The target is a NUMOD4 motif-containing HNH endonuclease from Enterobacterales, possibly a single domain of it.

Target sequence: MQEHEEWADAFGFEEICEISSLGNVRTKPRIAKNGRKYEQVYLTKVPDRYGYLTVGINRSGKQHRKTIHRLVAKAFCRGSGEIVNHKNGVKTDNRASNLEWCTASENELHAYRTGLKFPPKNTRPGRFHSRFKGFVVATSLETGAEVILEGNTDMVSKGFSQACVSNCLRGKQKSHRGYTFNYLAGNP

Starting minibinder sequence: SELSPEELKEYEKLDKAFDDFIKNYREIRKELKKSGNEYGVDDLDEAFEMKVNVYMDKFAKFA

All structures here are computational models, and the binding effects estimated from them have not been tested by experiment.

The first mutant, E2->L + D45->G, was expected to enhance affinity and became the working design. Binder position 2, in the N-terminal tail, made no lasting contact with either side chain. In helix 2, D45 had rested against the target's E82, whereas glycine only grazed the target's R70. The binder resettled, gaining salt bridges from its R26 to E82 and from its E46 to R70, while helix 1 let go of the target's R113. Removing an acid from beside another acid plausibly helped, though the two mutations were not tested apart.

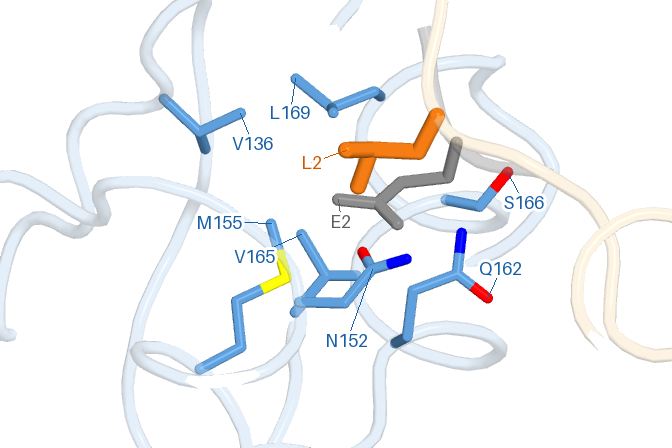
E2->L near target N152, M155 and Q162, with the old binder laid onto the new pose, the old side chain gray, the new one orange and target residues blue. The close-ups each come from a single predicted structure, whose polar contacts are dashed; the text goes by what most predictions agree on, which may be fewer bonds.

L2->V + E38->D + Y39->F + E46->Q left predicted affinity about the same and was not kept. V2 stayed clear of the target, and D38 remained at the fringe of target F11. In helix 2, phenylalanine 39 lacked the hydroxyl for tyrosine's hydrogen bond to target E14, but lay against target G12, F13, R59 and H64. Glutamine 46 gave up salt bridges to target K66 and R70 while hydrogen bonding to target T67 and the R65 backbone. A neutral polar group apparently could serve here.

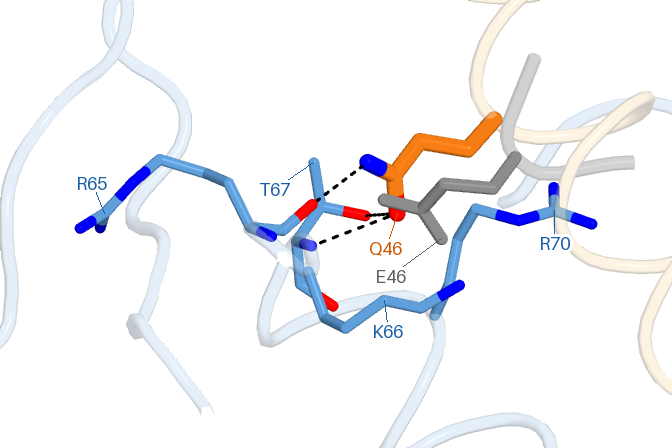
E46->Q with target R65, K66, T67 and R70.

No real change in affinity was expected from I22->T + E46->D either, so the working design stood. In helix 1, the smaller, more polar threonine lost isoleucine's contact with target A104. Aspartate 46, one carbon shorter than glutamate, no longer hydrogen bonded to target T67 but still paired with K66 and R70, which suggested that either acid could reach this basic patch.

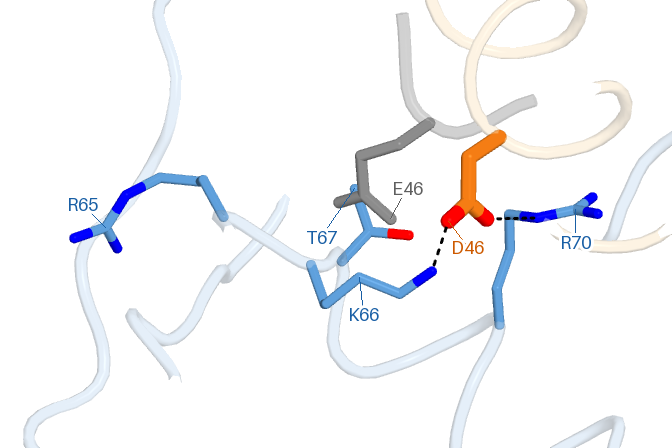
E46->D beside target R65, K66, T67 and R70.

F18->W + F21->Y + K33->E + E46->D was expected to enhance affinity, and all four mutations were carried forward. In helix 1, F18 had only brushed target E108, while the larger tryptophan lay against target L109. Positions 21 and 33 of that helix stayed off the interface, and D46 again paired with target K66 and R70. As the binder moved, its D15 formed a salt bridge with target R113, and its R29 with target E82. Since E46->D had brought no gain alongside I22->T, the helix 1 mutations may have contributed, but none was isolated.

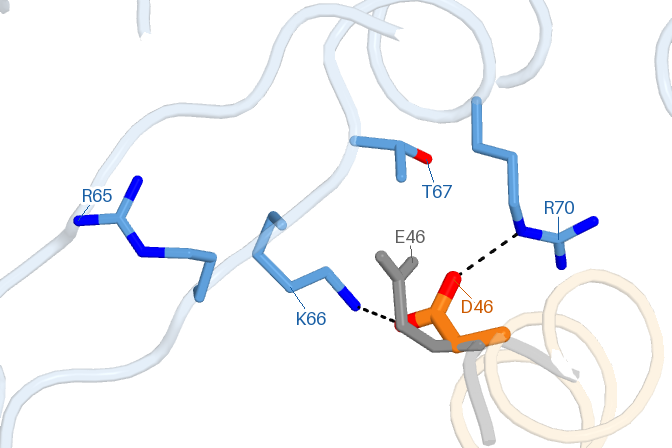
E46->D and the neighboring target residues R65, K66, T67 and R70.

A large reduction in affinity was expected for E49->V + A60->V, which was discarded. Binder E49, in the middle of helix 2, had formed a salt bridge with target R70, hydrogen bonded to target H69 and the V84 backbone, and leaned on target I83. Valine, short and nonpolar, could make none of those polar bonds and touched only target Y52. Near the C-terminus, V60 lost alanine's faint contact with target Y112. The dismantled network at position 49 was the likelier cause.

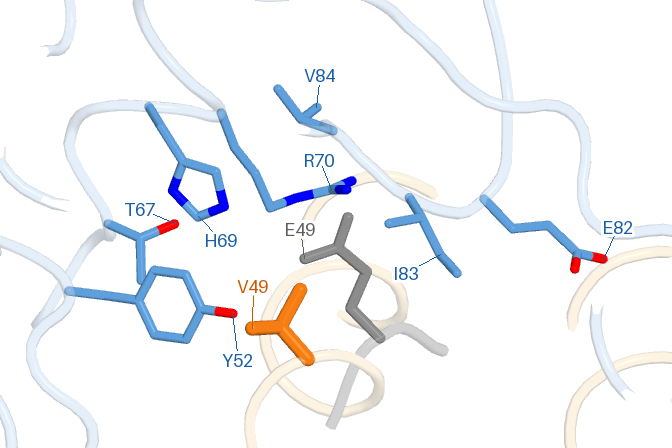
E49->V among target Y52, H69, R70, I83 and V84.

R26->K + E49->D was also expected to reduce affinity sharply and was dropped. The binder could not be placed reliably, so its new contacts were unknown. Both mutations preserved charge but altered reach. Lysine lacks the broad guanidinium group with which R26, in helix 1, had engaged target E82, and aspartate may have been too short to join target H69, R70 and V84. Charge alone seemed insufficient at one or both positions.

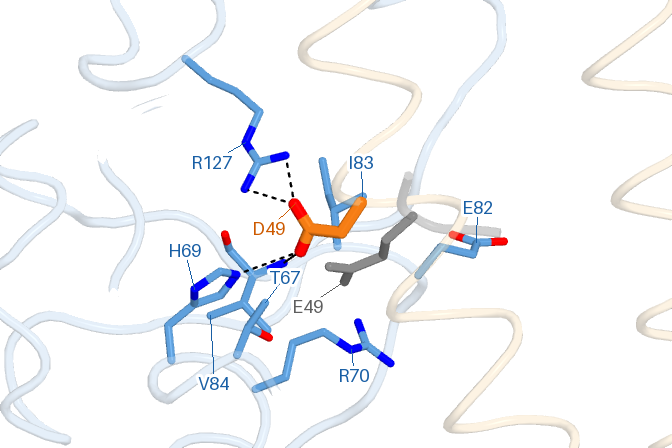
E49->D with target H69, R70, I83 and V84.

With Y11->R + Y25->H + R26->S + F62->M, predicted affinity fell steeply, and the working design was retained. In helix 1, position 11 exchanged an aromatic contact with target L116 for a hydrogen bond to the target's R113 backbone. H25 hydrogen bonded to target E82, where tyrosine had rested, but S26 lost arginine's salt bridge to that acid. Near the C-terminus, M62 lost a marginal contact with L116. The new hydrogen bonds apparently did not make up for the lost ion pair and ring contacts.

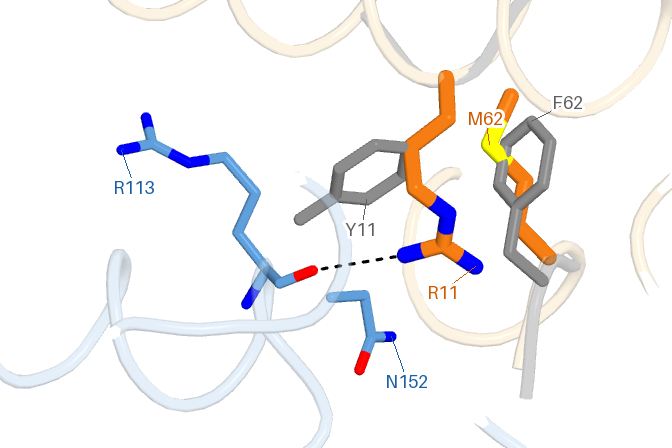
Y11->R and F62->M with target R113 and N152, the old binder laid onto the new pose.

Y25->W + R26->G was set aside too, as it was expected to reduce affinity greatly. Tryptophan 25 lay against target E82 much as tyrosine had, but glycine 26 had no side chain for the salt bridge. With the pose otherwise holding, suspicion fell on the missing arginine, although glycine may also have destabilized helix 1.

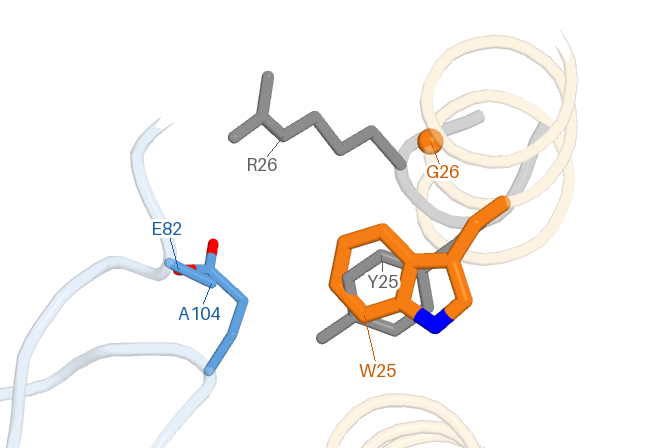
Y25->W and R26->G near target E82 and A104.

Y11->L + E49->L + D57->S + A60->V was expected to cost a great deal of affinity and was not adopted. No dependable binding arrangement emerged. The mutations removed the binder's ring next to target L116, shortened the side chain beside target Y50 and enlarged the one near target Y112. Leucine 49 also put hydrocarbon where target H69, R70 and the V84 backbone offered hydrogen bond donors. That mismatch agreed with the earlier replacements of E49, but the blame could not be apportioned.

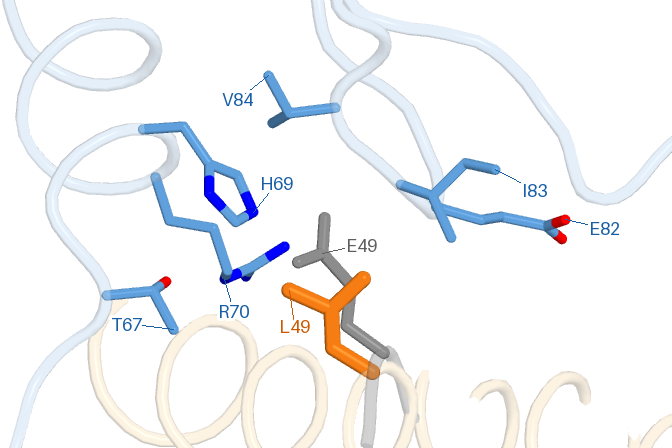
E49->L with target H69, R70, I83 and V84, the mutant laid onto the earlier design's pose.

For R29->Q + V54->T, the expectation was again much lower affinity, and the pair was rejected. Neutral glutamine in helix 1 only skimmed target E82, with which arginine had formed a salt bridge. In helix 2, threonine 54 added a hydrogen bond to target Y50, which valine had hardly reached. Losing positive charge near E82 may have outweighed that bond, though these contacts did not fully explain so large a drop.

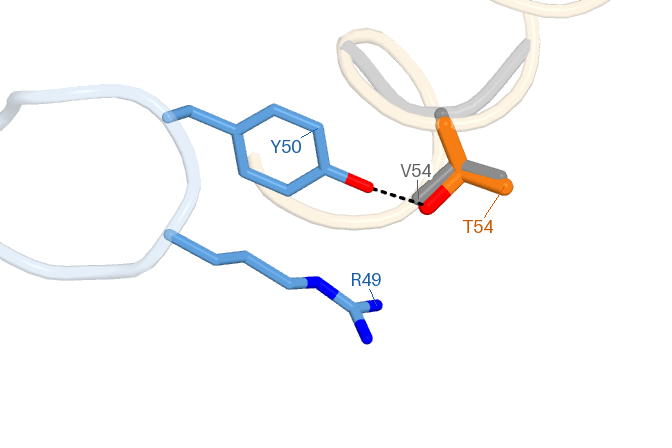
V54->T beside target R49 and Y50, with the old binder laid onto the new pose.

E38->G + F62->L was expected to leave affinity essentially unchanged and was not carried forward. Position 38, at the start of helix 2, stayed at the margin of target F11 even without a side chain, and leucine 62 lost only phenylalanine's slight touch on target L116. Both positions appeared peripheral.

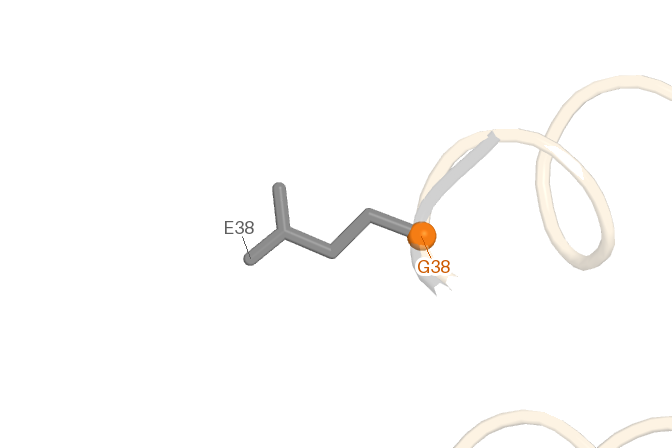
E38->G, with the old binder laid onto the new pose and no target residue near enough to be drawn.

E38->D + F48->W was expected to reduce affinity substantially, leaving the working design in place. Binder D38 still just brushed target F11. In helix 2, F48 had fitted against target E82, I83 and A104. Tryptophan kept E82 and hydrogen bonded to its backbone, but lost the two nonpolar partners. Because position 38 had already tolerated aspartate and glycine, the likelier explanation was that the indole was too bulky for this niche.

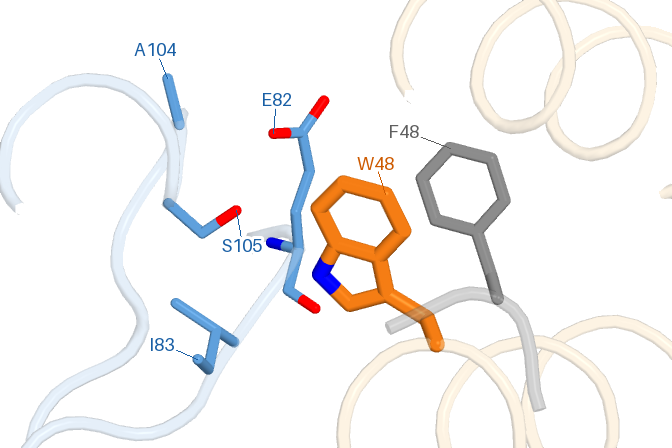
F48->W with target E82, I83, A104 and S105.

A heavy loss of affinity was predicted for A17->L + Y39->E + G45->D + D57->E, and it was abandoned. Position 17 in helix 1 remained away from the target. Each new acid in helix 2 found a target arginine: E39 paired with R59, D45 with R70 and E57 with R49. However, position 39 gave up its contacts with target F11, G12 and E14, and D45 again sat against target E82. In the altered pose, binder R26 and R29 both lost E82, and binder D46 lost target K66. The new salt bridges seemed to come at the expense of more useful interactions.

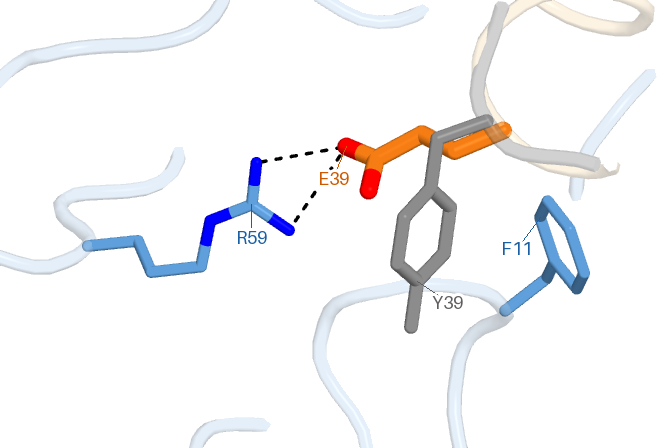
Y39->E with target F11 and R59, the old binder laid onto the new pose.

V54->S + D57->E was expected to enhance affinity and became the new working design. Serine 54, like valine, only grazed target Y50. Glutamate 57 kept aspartate's contact with Y50 and, with its extra carbon, reached target R49 to form a salt bridge. The binder also repositioned so that its tail met the target, L2 against K121 and N122, and the L3 backbone hydrogen bonded to N122. Binder D15, W18 and R29 lost their respective contacts with target R113, L109 and E82. The R49 pairing and the tail may both have helped, although the preceding mutant showed that E57 was no guarantee of a gain.

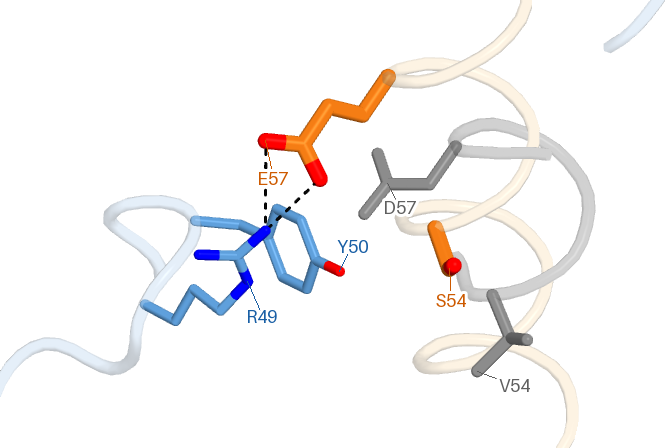
D57->E and V54->S beside target R49 and Y50.

D46->E + F59->H was expected to reduce affinity and was not retained. Glutamate 46 kept the salt bridges to target K66 and R70 and restored hydrogen bonds to target T67. Late in helix 2, F59 had lain along target K117, whereas the smaller, more polar histidine met target Y112. The binder's tail detached from target K121 and N122. As both acids had worked at position 46, the change at 59 and the loss of the tail contacts were the more plausible causes.

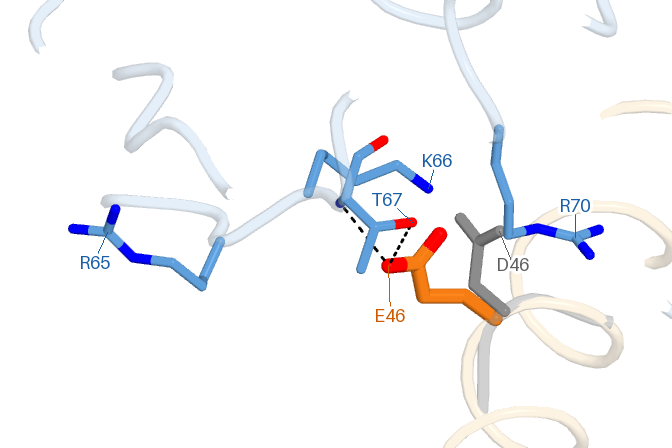
D46->E with target R65, K66, T67 and R70, the old binder laid onto the new pose.

Affinity was expected to drop much further with Y11->F + D46->V, which was likewise discarded. Binder Y11 had rested on target P120 and T123, but phenylalanine sat by target L116 and K117, and the tail again came away. Valine 46 scarcely reached target K66 and R70. Unlike aspartate, glutamate or glutamine, it offered this basic patch no polar group, which probably accounted for part of the loss.

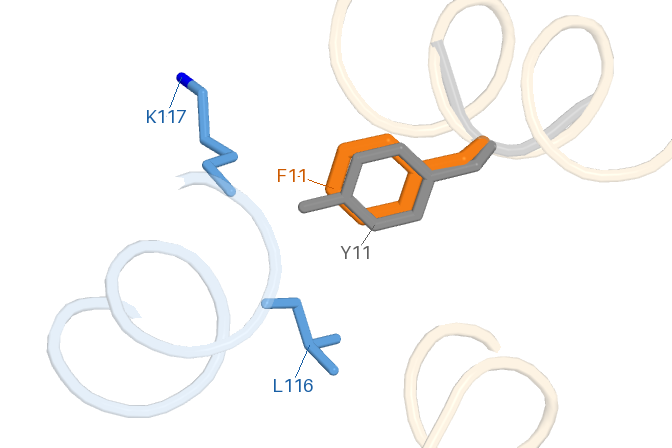
Y11->F near target L116 and K117, with the old binder laid onto the new pose.

L3->I + E49->R was expected to reduce affinity severely, so neither mutation was kept. The model gave no trustworthy placement. Binder L3 had touched target P120 and bonded through its backbone to target N122, and isoleucine was a fairly conservative replacement. Arginine 49, however, reversed the charge facing target R70 and put a hydrogen bond donor where an acceptor had been, making it the stronger suspect.

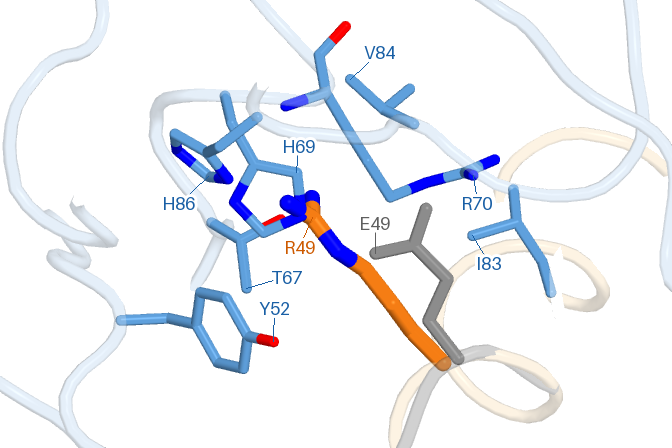
E49->R with target H69, R70, I83 and V84, the mutant laid onto the earlier design's pose.

The best design overall carried E2->L + F18->W + F21->Y + K33->E + D45->G + E46->D + V54->S + D57->E. It had a confidently modeled interface and was expected to bind far more tightly than the starting minibinder.

Final sequence: SLLSPEELKEYEKLDKAWDDYIKNYREIRKELEKSGNEYGVDDLGDAFEMKVNSYMEKFAKFA

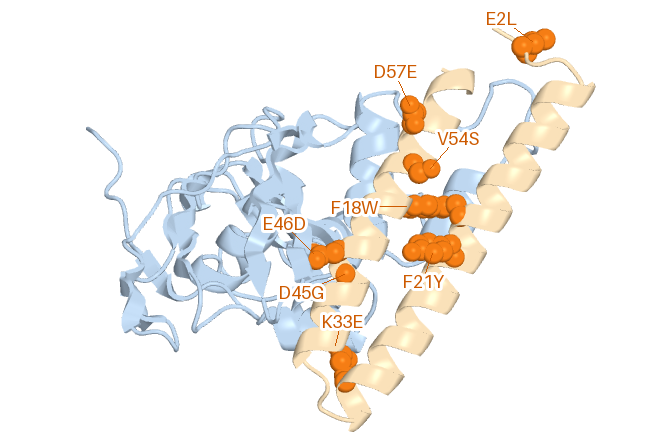
The whole final complex, with the target pale blue, the binder pale orange and side chains that differ from the start shown as orange spheres.

The predictions favored a binder built around glutamate 49, which reached target H69, R70 and the V84 backbone together. Every mutant that made it shorter, nonpolar or basic fared much worse, though each carried other mutations too. Nearby, target K66 and R70 were met by binder D42 and a polar residue at 46, where either acid or glutamine was tolerated. Around target E82, the favored arrangement was arginine at 26, with Y25 and R29 alongside and glycine rather than aspartate at 45. Phenylalanine at 48 suited target I83 and A104.

Toward the edges, the models favored an aromatic ring at 39 for target G12 and its neighbors, and glutamate at 57 for target R49 and Y50. In the final pose, binder L2, L3, Y11 and F59 lined the target loop from K117 to T123, while binder D15 and D19 met target R131, with D15 also reaching K117 and R127. Positions 38 and 62 appeared forgiving. The changes to avoid, according to these predictions, were replacing E49 or R26, even with the same charge, enlarging F48, making position 46 nonpolar, and adding salt bridges that displaced the contacts around target E82.